# Side-chain choices in a minibinder for a Clostridium DUF960 protein

How can a binder cover hydrophobic side chains while satisfying the acids and amides that lie among them? That is the problem at this largely helical site on a DUF960 domain-containing protein from Clostridium, since burying a polar group without a partner costs energy.

Target sequence: MVSRQVNEIVPVEIQILMWNMIDELKLKIELDYLQIFRLKKKEDKVIIEHEQEVPPYKEQYELHEDNISIEHDIKIYVIDSIDYSTMILSSEY

Starting minibinder, 65 residues: QRRYEVNYSKSPRERLADLKAFLKKNGLGTLFIVVKAIEKSKDDDAILERYLEMMEEVANERLAQ

This is the structural model for those sequences.
């Protein structure tokens, strides 16, 4: 589930990449209930930083595609609940 | 308006290859880049199928614009 605000400002390509980054992490270590993404606007790329607290994990992905951009830096939480995961802005928490 | 037709009799890996070719041919290049990243990282068919459904929906939404 993705919040309306995330859908308005985060390109769907980046949303799909974030879901994929969580799935890839699940293959390596135990997932925390809270996944933290920091999307960072750079001149010619977008950096997607992914982290969780326990067990500690932090990695980044660089997206070098001119047609995929964000207007400003965005902090996103993906929260695991019993039935589904929800992707929201950190300000919506 | 064009619509991407999914062949559910194919395996998820084959559907991914079909989608990849379709996106490239039809000028949906930003989704093509996402498909390439997922193609490199996916080895579980059930997980791949969920991504295919998301991308197929987005592709159809873009074609409707």
């Amino acid at each position: 589930m993705v919040s309306r605000q995330v859908n308005e400002i985060v390109p769907v390509e980046i949303q799909i990449l974030m879901w994929n980054m969580i799935d890839e992490l699940k293959l390596k270590i135990e997932l925390d209930y809270l996944q933290i993404f920091r999307l960072k606007k750079k001149e010619d790329k977008v950096i997607i930083e992914h982290e969780q607290e326990v067990p500690p994990y932090k990695e980044q992905y660089e997206l070098h595609e001119d047609n995929i951009s964000i207007e400003h830096d965005i902090k996103i939480y993906v929260i695991d609940s019993i039935d589904y995961s929800t992707m929201i802005l950190s300000s919506e928490y | 308006q064009r619509r991407y037709e999914v062949n559910y009799s194919k395996s998820p890996r084959e559907r991914l290859a079909d989608l990849k070719a379709f996106l490239k041919k039809n000028g949906l290049g930003t989704l093509f880049i996402v498909v390439k990243a997922i193609e490199k990282s996916k080895d579980d068919d059930a997980i791949l199928e969920r991504y295919l459904e998301m991308m197929e929906e987005v592709a159809n939404e873009r074609l409707a614009q």

All structures and effects described here come from computation, not from experiment. Each mutant is made from, and compared with, the working design, meaning the best one so far.

## p.Ile38Val

Q: What does p.Ile38Val do in the binder's second helix?

A: Predicted affinity increases. Isoleucine rests against target Asn20, whereas valine, one carbon smaller, only grazes Ile16 and Asn20. Binder Lys42 also loses its salt bridge to target Glu24, so the contacts do not readily explain the gain. Val38 is carried forward.

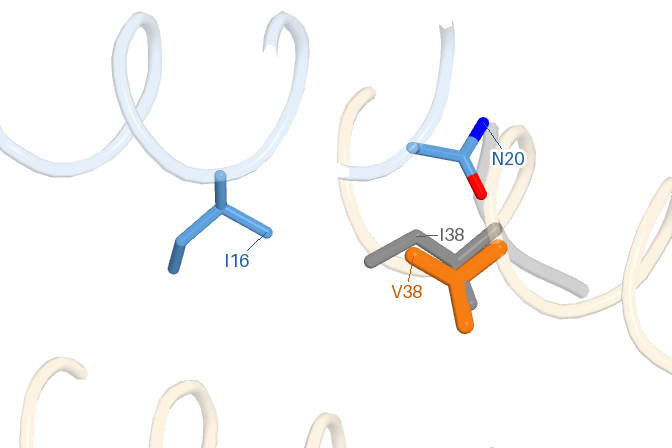
Binder p.Ile38Val, with the old side chain in gray, the new one in orange, and target Ile16 and Asn20 in blue. The close-ups each come from a single predicted structure, whose polar contacts are dashed; a bond that most other predictions lack is treated as absent in the text.

## p.Tyr51Arg

Q: How does p.Tyr51Arg, in the third helix, fare?

A: Predicted binding is far weaker. Tyrosine lies across target Ile16, Trp19, Asn20 and Asp23, hydrogen bonding to Asp23 and the backbone of Trp19 and Asn20. Arginine offers only contact with Trp19 and a salt bridge to Asp23. Complementary charge apparently cannot replace the ring's fit and hydrogen bonds, and Tyr51 stays.

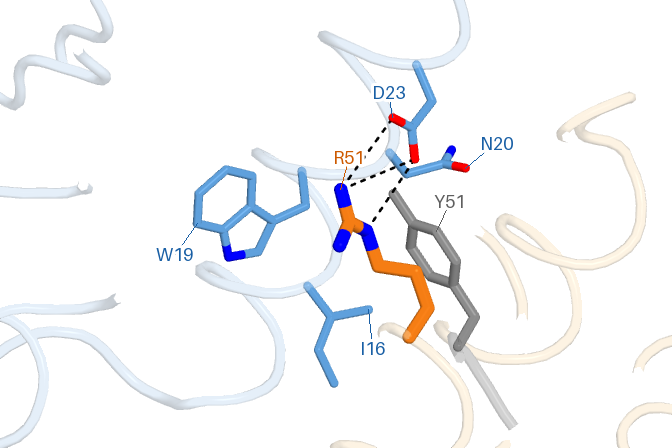
Binder p.Tyr51Arg with target Ile16, Trp19, Asn20 and Asp23.

## p.Leu23Val

Q: What follows from p.Leu23Val in the first helix?

A: The mutant has stronger predicted binding. Neither side chain makes lasting contact with the target, but binder Val58 now meets target Glu13. The effect may be indirect, through how the binder's helices settle together. Val23 joins the working design.

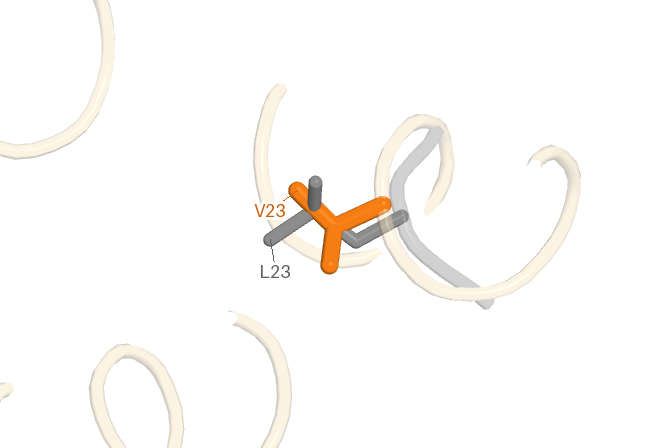
Binder p.Leu23Val, with no target residue near enough to draw.

## p.Met55Phe

Q: What happens when p.Met55Phe puts a ring on the third helix?

A: Predicted affinity decreases sharply. Methionine just brushes target Ile16, and with phenylalanine the binder cannot be placed reliably. A rigid ring may not fit where a flexible chain does, so Met55 remains.

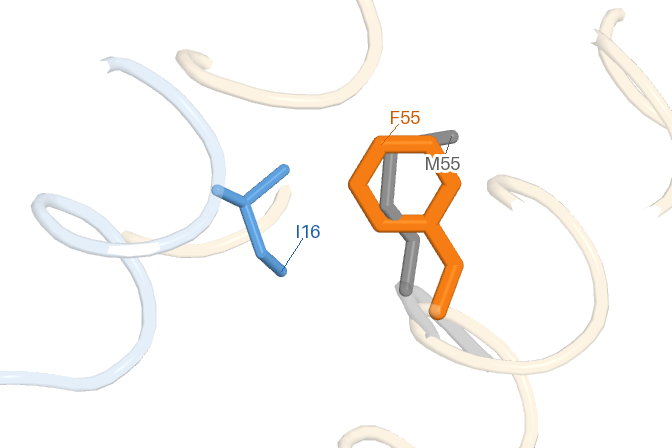
Binder p.Met55Phe beside target Ile16.

## p.Val34Phe

Q: How does the second helix respond to p.Val34Phe?

A: Predicted binding becomes much weaker. Valine nestles against target Glu13, Ile16 and Leu17, while the mutant yields no dependable arrangement of the complex. The space probably suits a compact hydrophobic group. Val34 is kept.

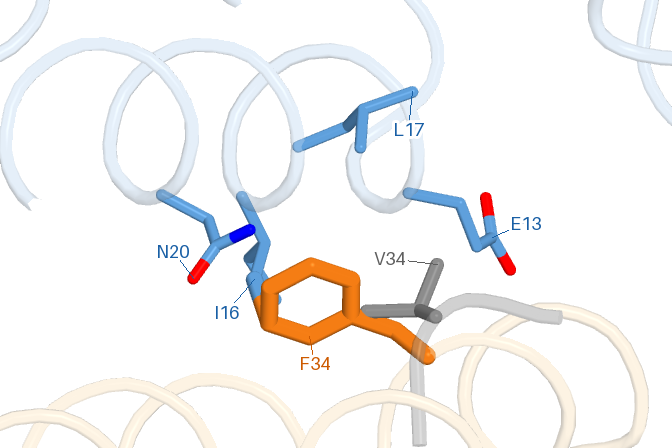
Binder p.Val34Phe among target Glu13, Ile16, Leu17 and Asn20.

## p.Ser41Thr

Q: What is the effect of p.Ser41Thr, in the loop after the second helix?

A: Predicted affinity decreases. Both residues hydrogen bond to target Asn20 and Glu24 and lie against Glu24, so the contacts leave the difference unexplained. Threonine's extra methyl might strain the loop. Ser41 stays.

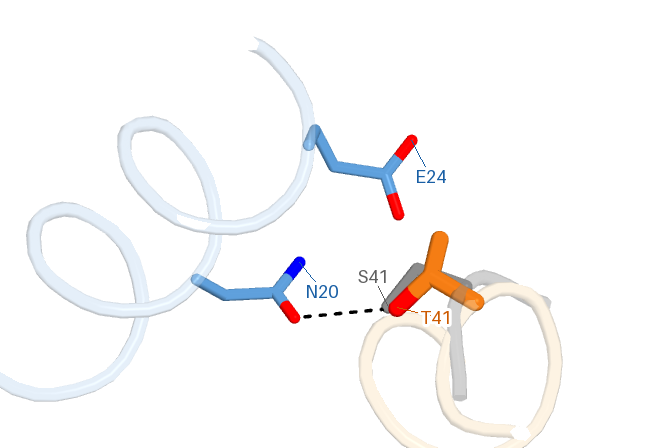
Binder p.Ser41Thr with target Asn20 and Glu24.

## p.Gly29Asn

Q: What comes of adding a side chain to the second helix with p.Gly29Asn?

A: Predicted affinity is essentially unchanged. Asparagine, like glycine, only skims target Glu65, and its amide appears to find no partner on the target. The working design keeps Gly29.

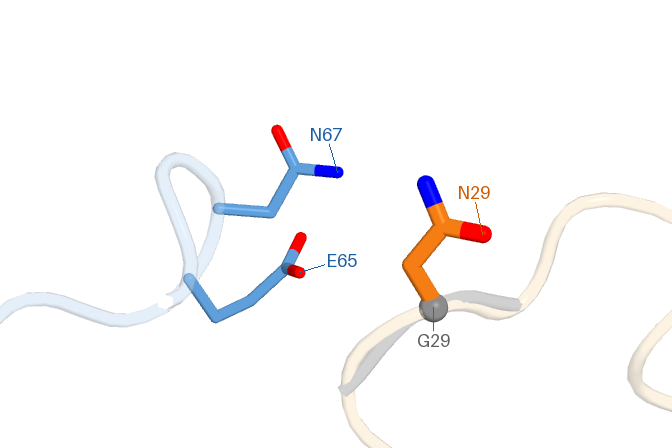
Binder p.Gly29Asn near target Glu65 and Asn67.

## p.Ala37Met

Q: Farther along that helix, what does p.Ala37Met do?

A: It causes a large decrease in predicted affinity. Alanine lightly touches target Leu17 and Asn20, while methionine presses against Leu17 and Tyr61. Binder Lys42 gains a salt bridge to target Asp23, but binder Thr30 loses contact with target Glu65. The longer chain may disturb the overall fit despite its new contacts. Ala37 remains.

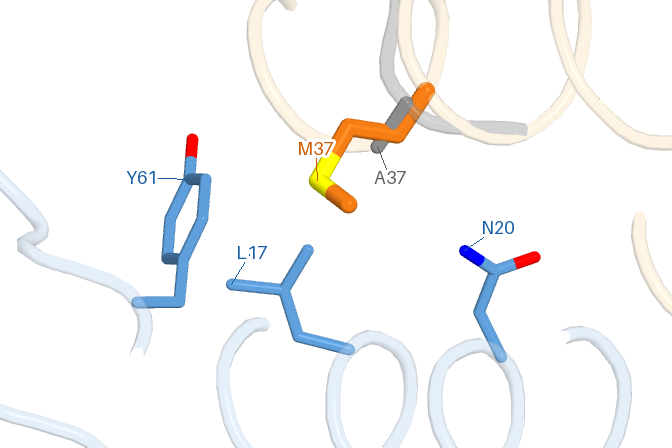
Binder p.Ala37Met with target Leu17, Asn20 and Tyr61.

## p.Arg62His

Q: How does p.Arg62His, in the third helix, compare?

A: Predicted binding is weaker. A salt bridge to target Glu13 becomes a hydrogen bond. Binder Val58 loses contact with Glu13, while binder Thr30 gains a hydrogen bond to it and contact with target Asn67. Histidine may settle this region into a less favorable arrangement. Arg62 is retained.

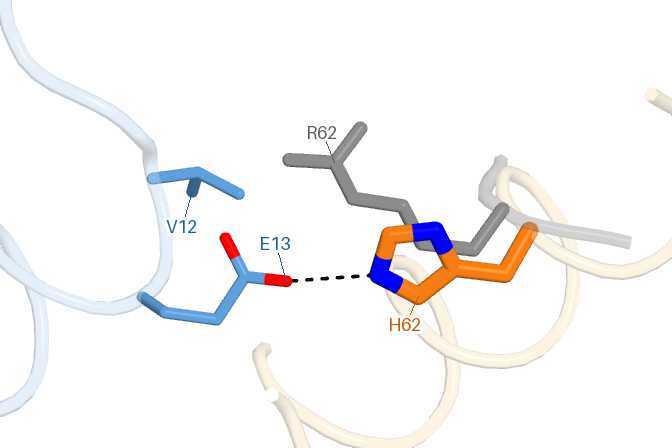
Binder p.Arg62His beside target Val12 and Glu13.

## p.Leu31Tyr

Q: What results from p.Leu31Tyr in the second helix?

A: Predicted affinity decreases greatly. Leucine makes only glancing contact with target Glu13, and the mutant has no trustworthy modelled position on the target. A lack of room for tyrosine is one possible reason. Leu31 stays.

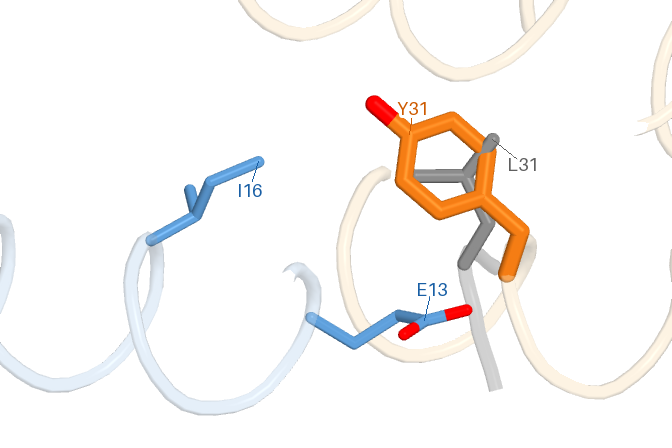
Binder p.Leu31Tyr near target Glu13 and Ile16.

## p.Ile47Arg

Q: What does a positive charge do on the third helix, in p.Ile47Arg?

A: This mutant's predicted binding is far weaker. Isoleucine scarcely reaches target Asp23, and arginine lies against it without forming a salt bridge. Binder Lys42 loses its contacts with target Asn20 and Asp23, and binder Asp43 comes close to target Glu24. Repulsion between those last two acids may contribute. Ile47 is kept.

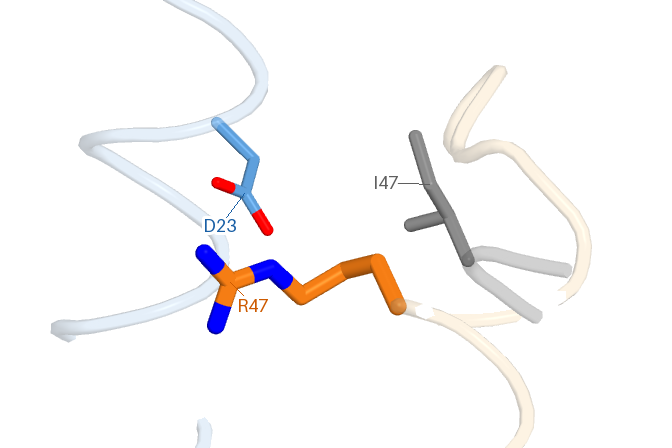
Binder p.Ile47Arg beside target Asp23.

## p.Asp43Tyr

Q: How does the loop substitution p.Asp43Tyr fare?

A: Predicted affinity increases greatly. Aspartate has no stable target contact, but tyrosine hydrogen bonds to both the side chain and backbone of target Asn20 and rests on Asp23 and Leu27. Binder Lys42 gives up its contacts with Asn20 and Asp23, and binder Thr30 leaves target Glu65. The new interactions, together with removing a negative charge near an acidic surface, probably outweigh those losses. Tyr43 enters the working design.

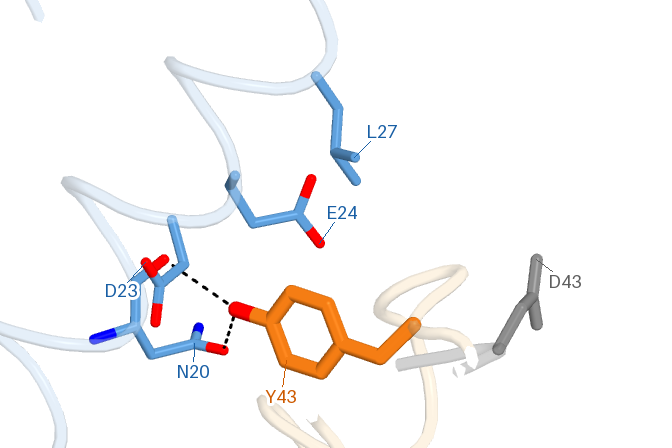
Binder p.Asp43Tyr with target Asn20, Asp23, Glu24 and Leu27.

## p.Leu31Tyr with Tyr43 present

Q: What does p.Leu31Tyr do now that the binder carries Tyr43?

A: Once more, predicted binding is much weaker. Leucine here sits against target Glu13, whereas tyrosine merely grazes Glu13 and Ile16. Binder Val34 and Met54 lose contact with target Leu17 and Ile16, respectively, which suggests that the ring disrupts neighboring hydrophobic packing. Leu31 remains.

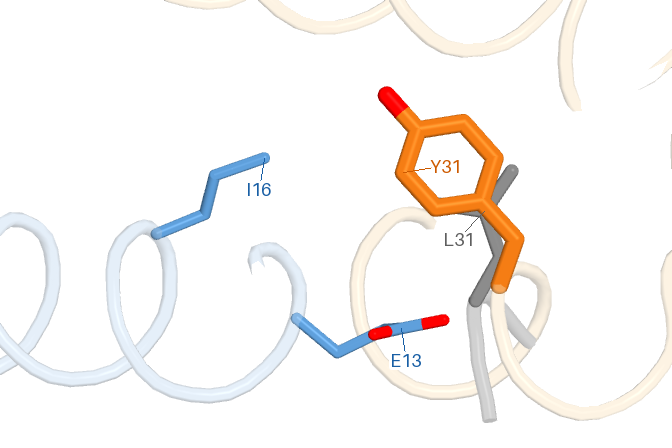
Binder p.Leu31Tyr with target Glu13 and Ile16.

## p.Tyr43His

Q: What happens with a different ring in the loop, p.Tyr43His?

A: Predicted affinity holds about level. Histidine keeps a hydrogen bond to target Asn20 and contact with Asp23, but lacks tyrosine's backbone bond and reach to Leu27. The shared interactions may be the ones that matter most. Tyr43 stays.

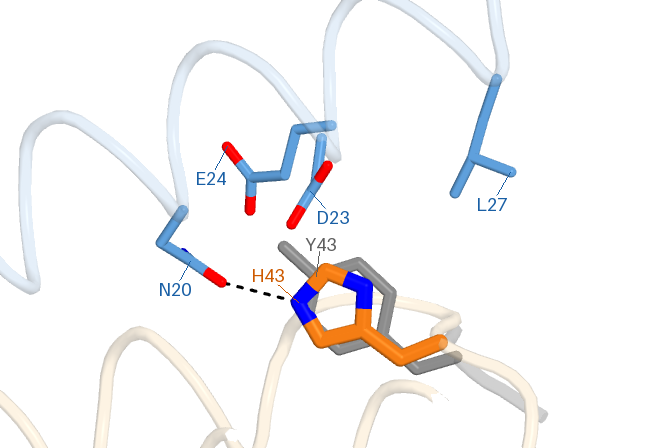
Binder p.Tyr43His with target Asn20, Asp23, Glu24 and Leu27.

## p.Ile33Leu

Q: What does moving a side-chain branch do in the second helix, in p.Ile33Leu?

A: Predicted binding is about as strong as before. Isoleucine contacts target Leu63 and Glu65, and leucine retains only Leu63, suggesting that the Glu65 contact adds little. Ile33 is kept.

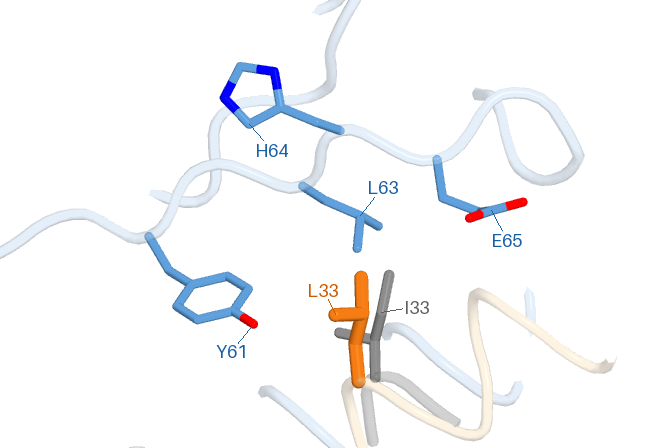
Binder p.Ile33Leu near target Tyr61, Leu63, His64 and Glu65.

## p.Arg62Leu

Q: What follows when p.Arg62Leu removes a charge from the third helix?

A: There is no appreciable change in predicted affinity. The salt bridge to target Glu13 disappears, and leucine finds no lasting contact. Binder Val34 loses target Leu17, but binder Thr30 gains a hydrogen bond to Glu13 and contacts with target Glu65 and Asn67, which may compensate. Loss of the bridge alone therefore seems not to explain the result with histidine here. Arg62 remains.

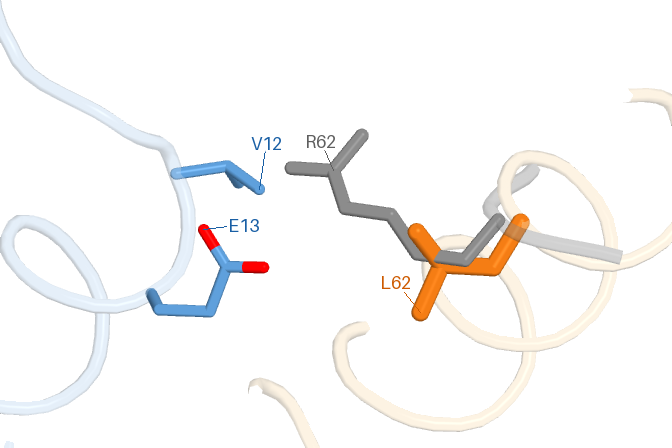
Binder p.Arg62Leu near target Val12 and Glu13.

## p.Tyr43Trp

Q: How does the loop respond to p.Tyr43Trp?

A: Predicted affinity decreases. Tryptophan lies against target Ile16 and Trp19, giving up tyrosine's bonds to Asn20 and contacts with Asp23 and Leu27. The binder shifts, and its Ser41 loses hydrogen bonds to target Asn20 and Glu24. The larger ring seems to find hydrophobic contact at the expense of the polar network, so Tyr43 is retained.

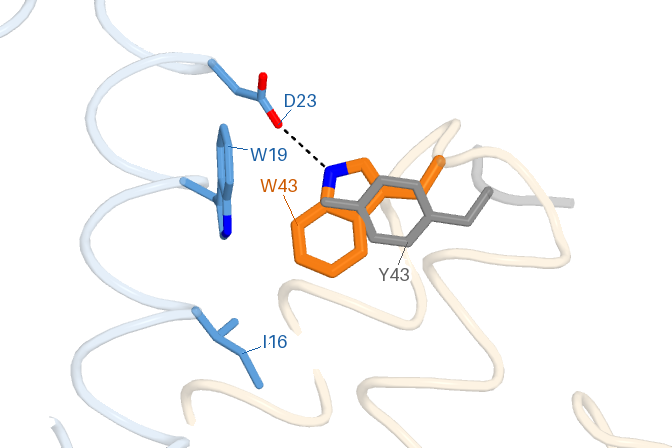
Binder p.Tyr43Trp with target Ile16, Trp19 and Asp23, the old binder overlaid on the new pose.

## p.Thr30Asn

Q: What is the effect of p.Thr30Asn in the second helix?

A: Predicted binding stays much the same. Asparagine preserves threonine's contacts with target Glu13 and Ile68, and also meets Asn67 and hydrogen bonds to its backbone. That bond may only repay the cost of displacing water. Thr30 stays.

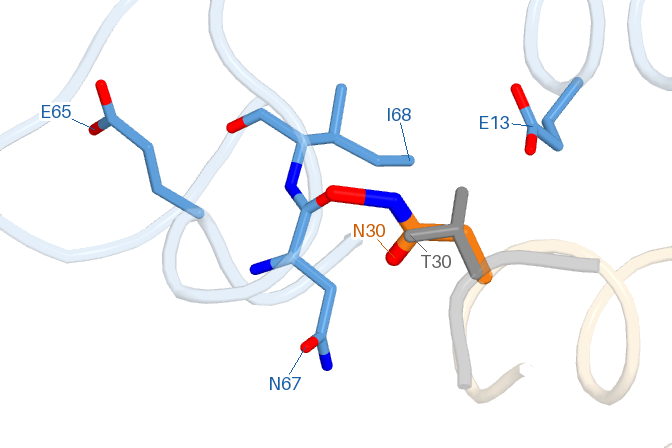
Binder p.Thr30Asn with target Glu13, Glu65, Asn67 and Ile68.

## p.Leu23Val + p.Ile38Val + p.Asp43Tyr

The best design overall carries p.Leu23Val + p.Ile38Val + p.Asp43Tyr. Its predicted binding is far stronger than the starting design's, and its interface is modelled with confidence.

Final sequence: QRRYEVNYSKSPRERLADLKAFVKKNGLGTLFIVVKAVEKSKYDDAILERYLEMMEEVANERLAQ

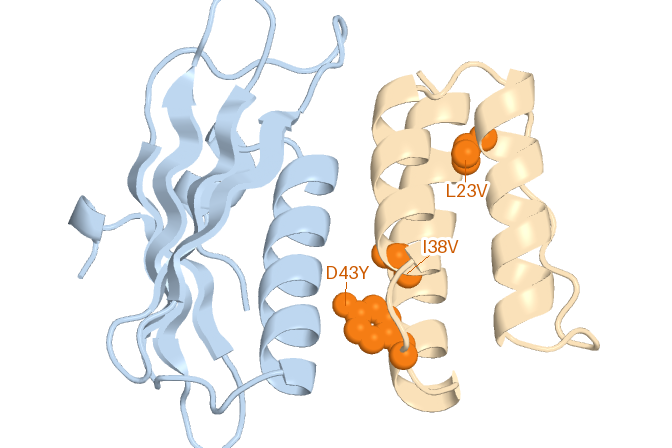
The final complex, with the target in pale blue, the binder in pale orange and side chains that differ from the start as orange spheres.

## What this target wants from a binder

The predictions favor a closely fitted hydrophobic patch beside neutral hydrogen-bonding groups. Binder Leu31, Val34, Met54 and Val58 cover target Val12, Glu13, Ile16 and Leu17, while isoleucine or leucine at binder position 33 meets target Leu63. Around target Asn20, Asp23 and Glu24, the favored binder residues are Tyr51, Ser41, and tyrosine or histidine at 43. Valine is preferred to the larger starting residues at binder positions 23 and 38.

Some binder positions allow a choice: glycine or asparagine at 29, threonine or asparagine at 30, and arginine or leucine, though not histidine, at 62.

The predictions argue against large rings at binder positions 31, 34 and 55, methionine at 37, threonine at 41 and tryptophan at 43. They also disfavor arginine at 47 and 51, despite the nearby target acids. On this surface, shape and well-placed hydrogen bonds appear to count for more than added positive charge.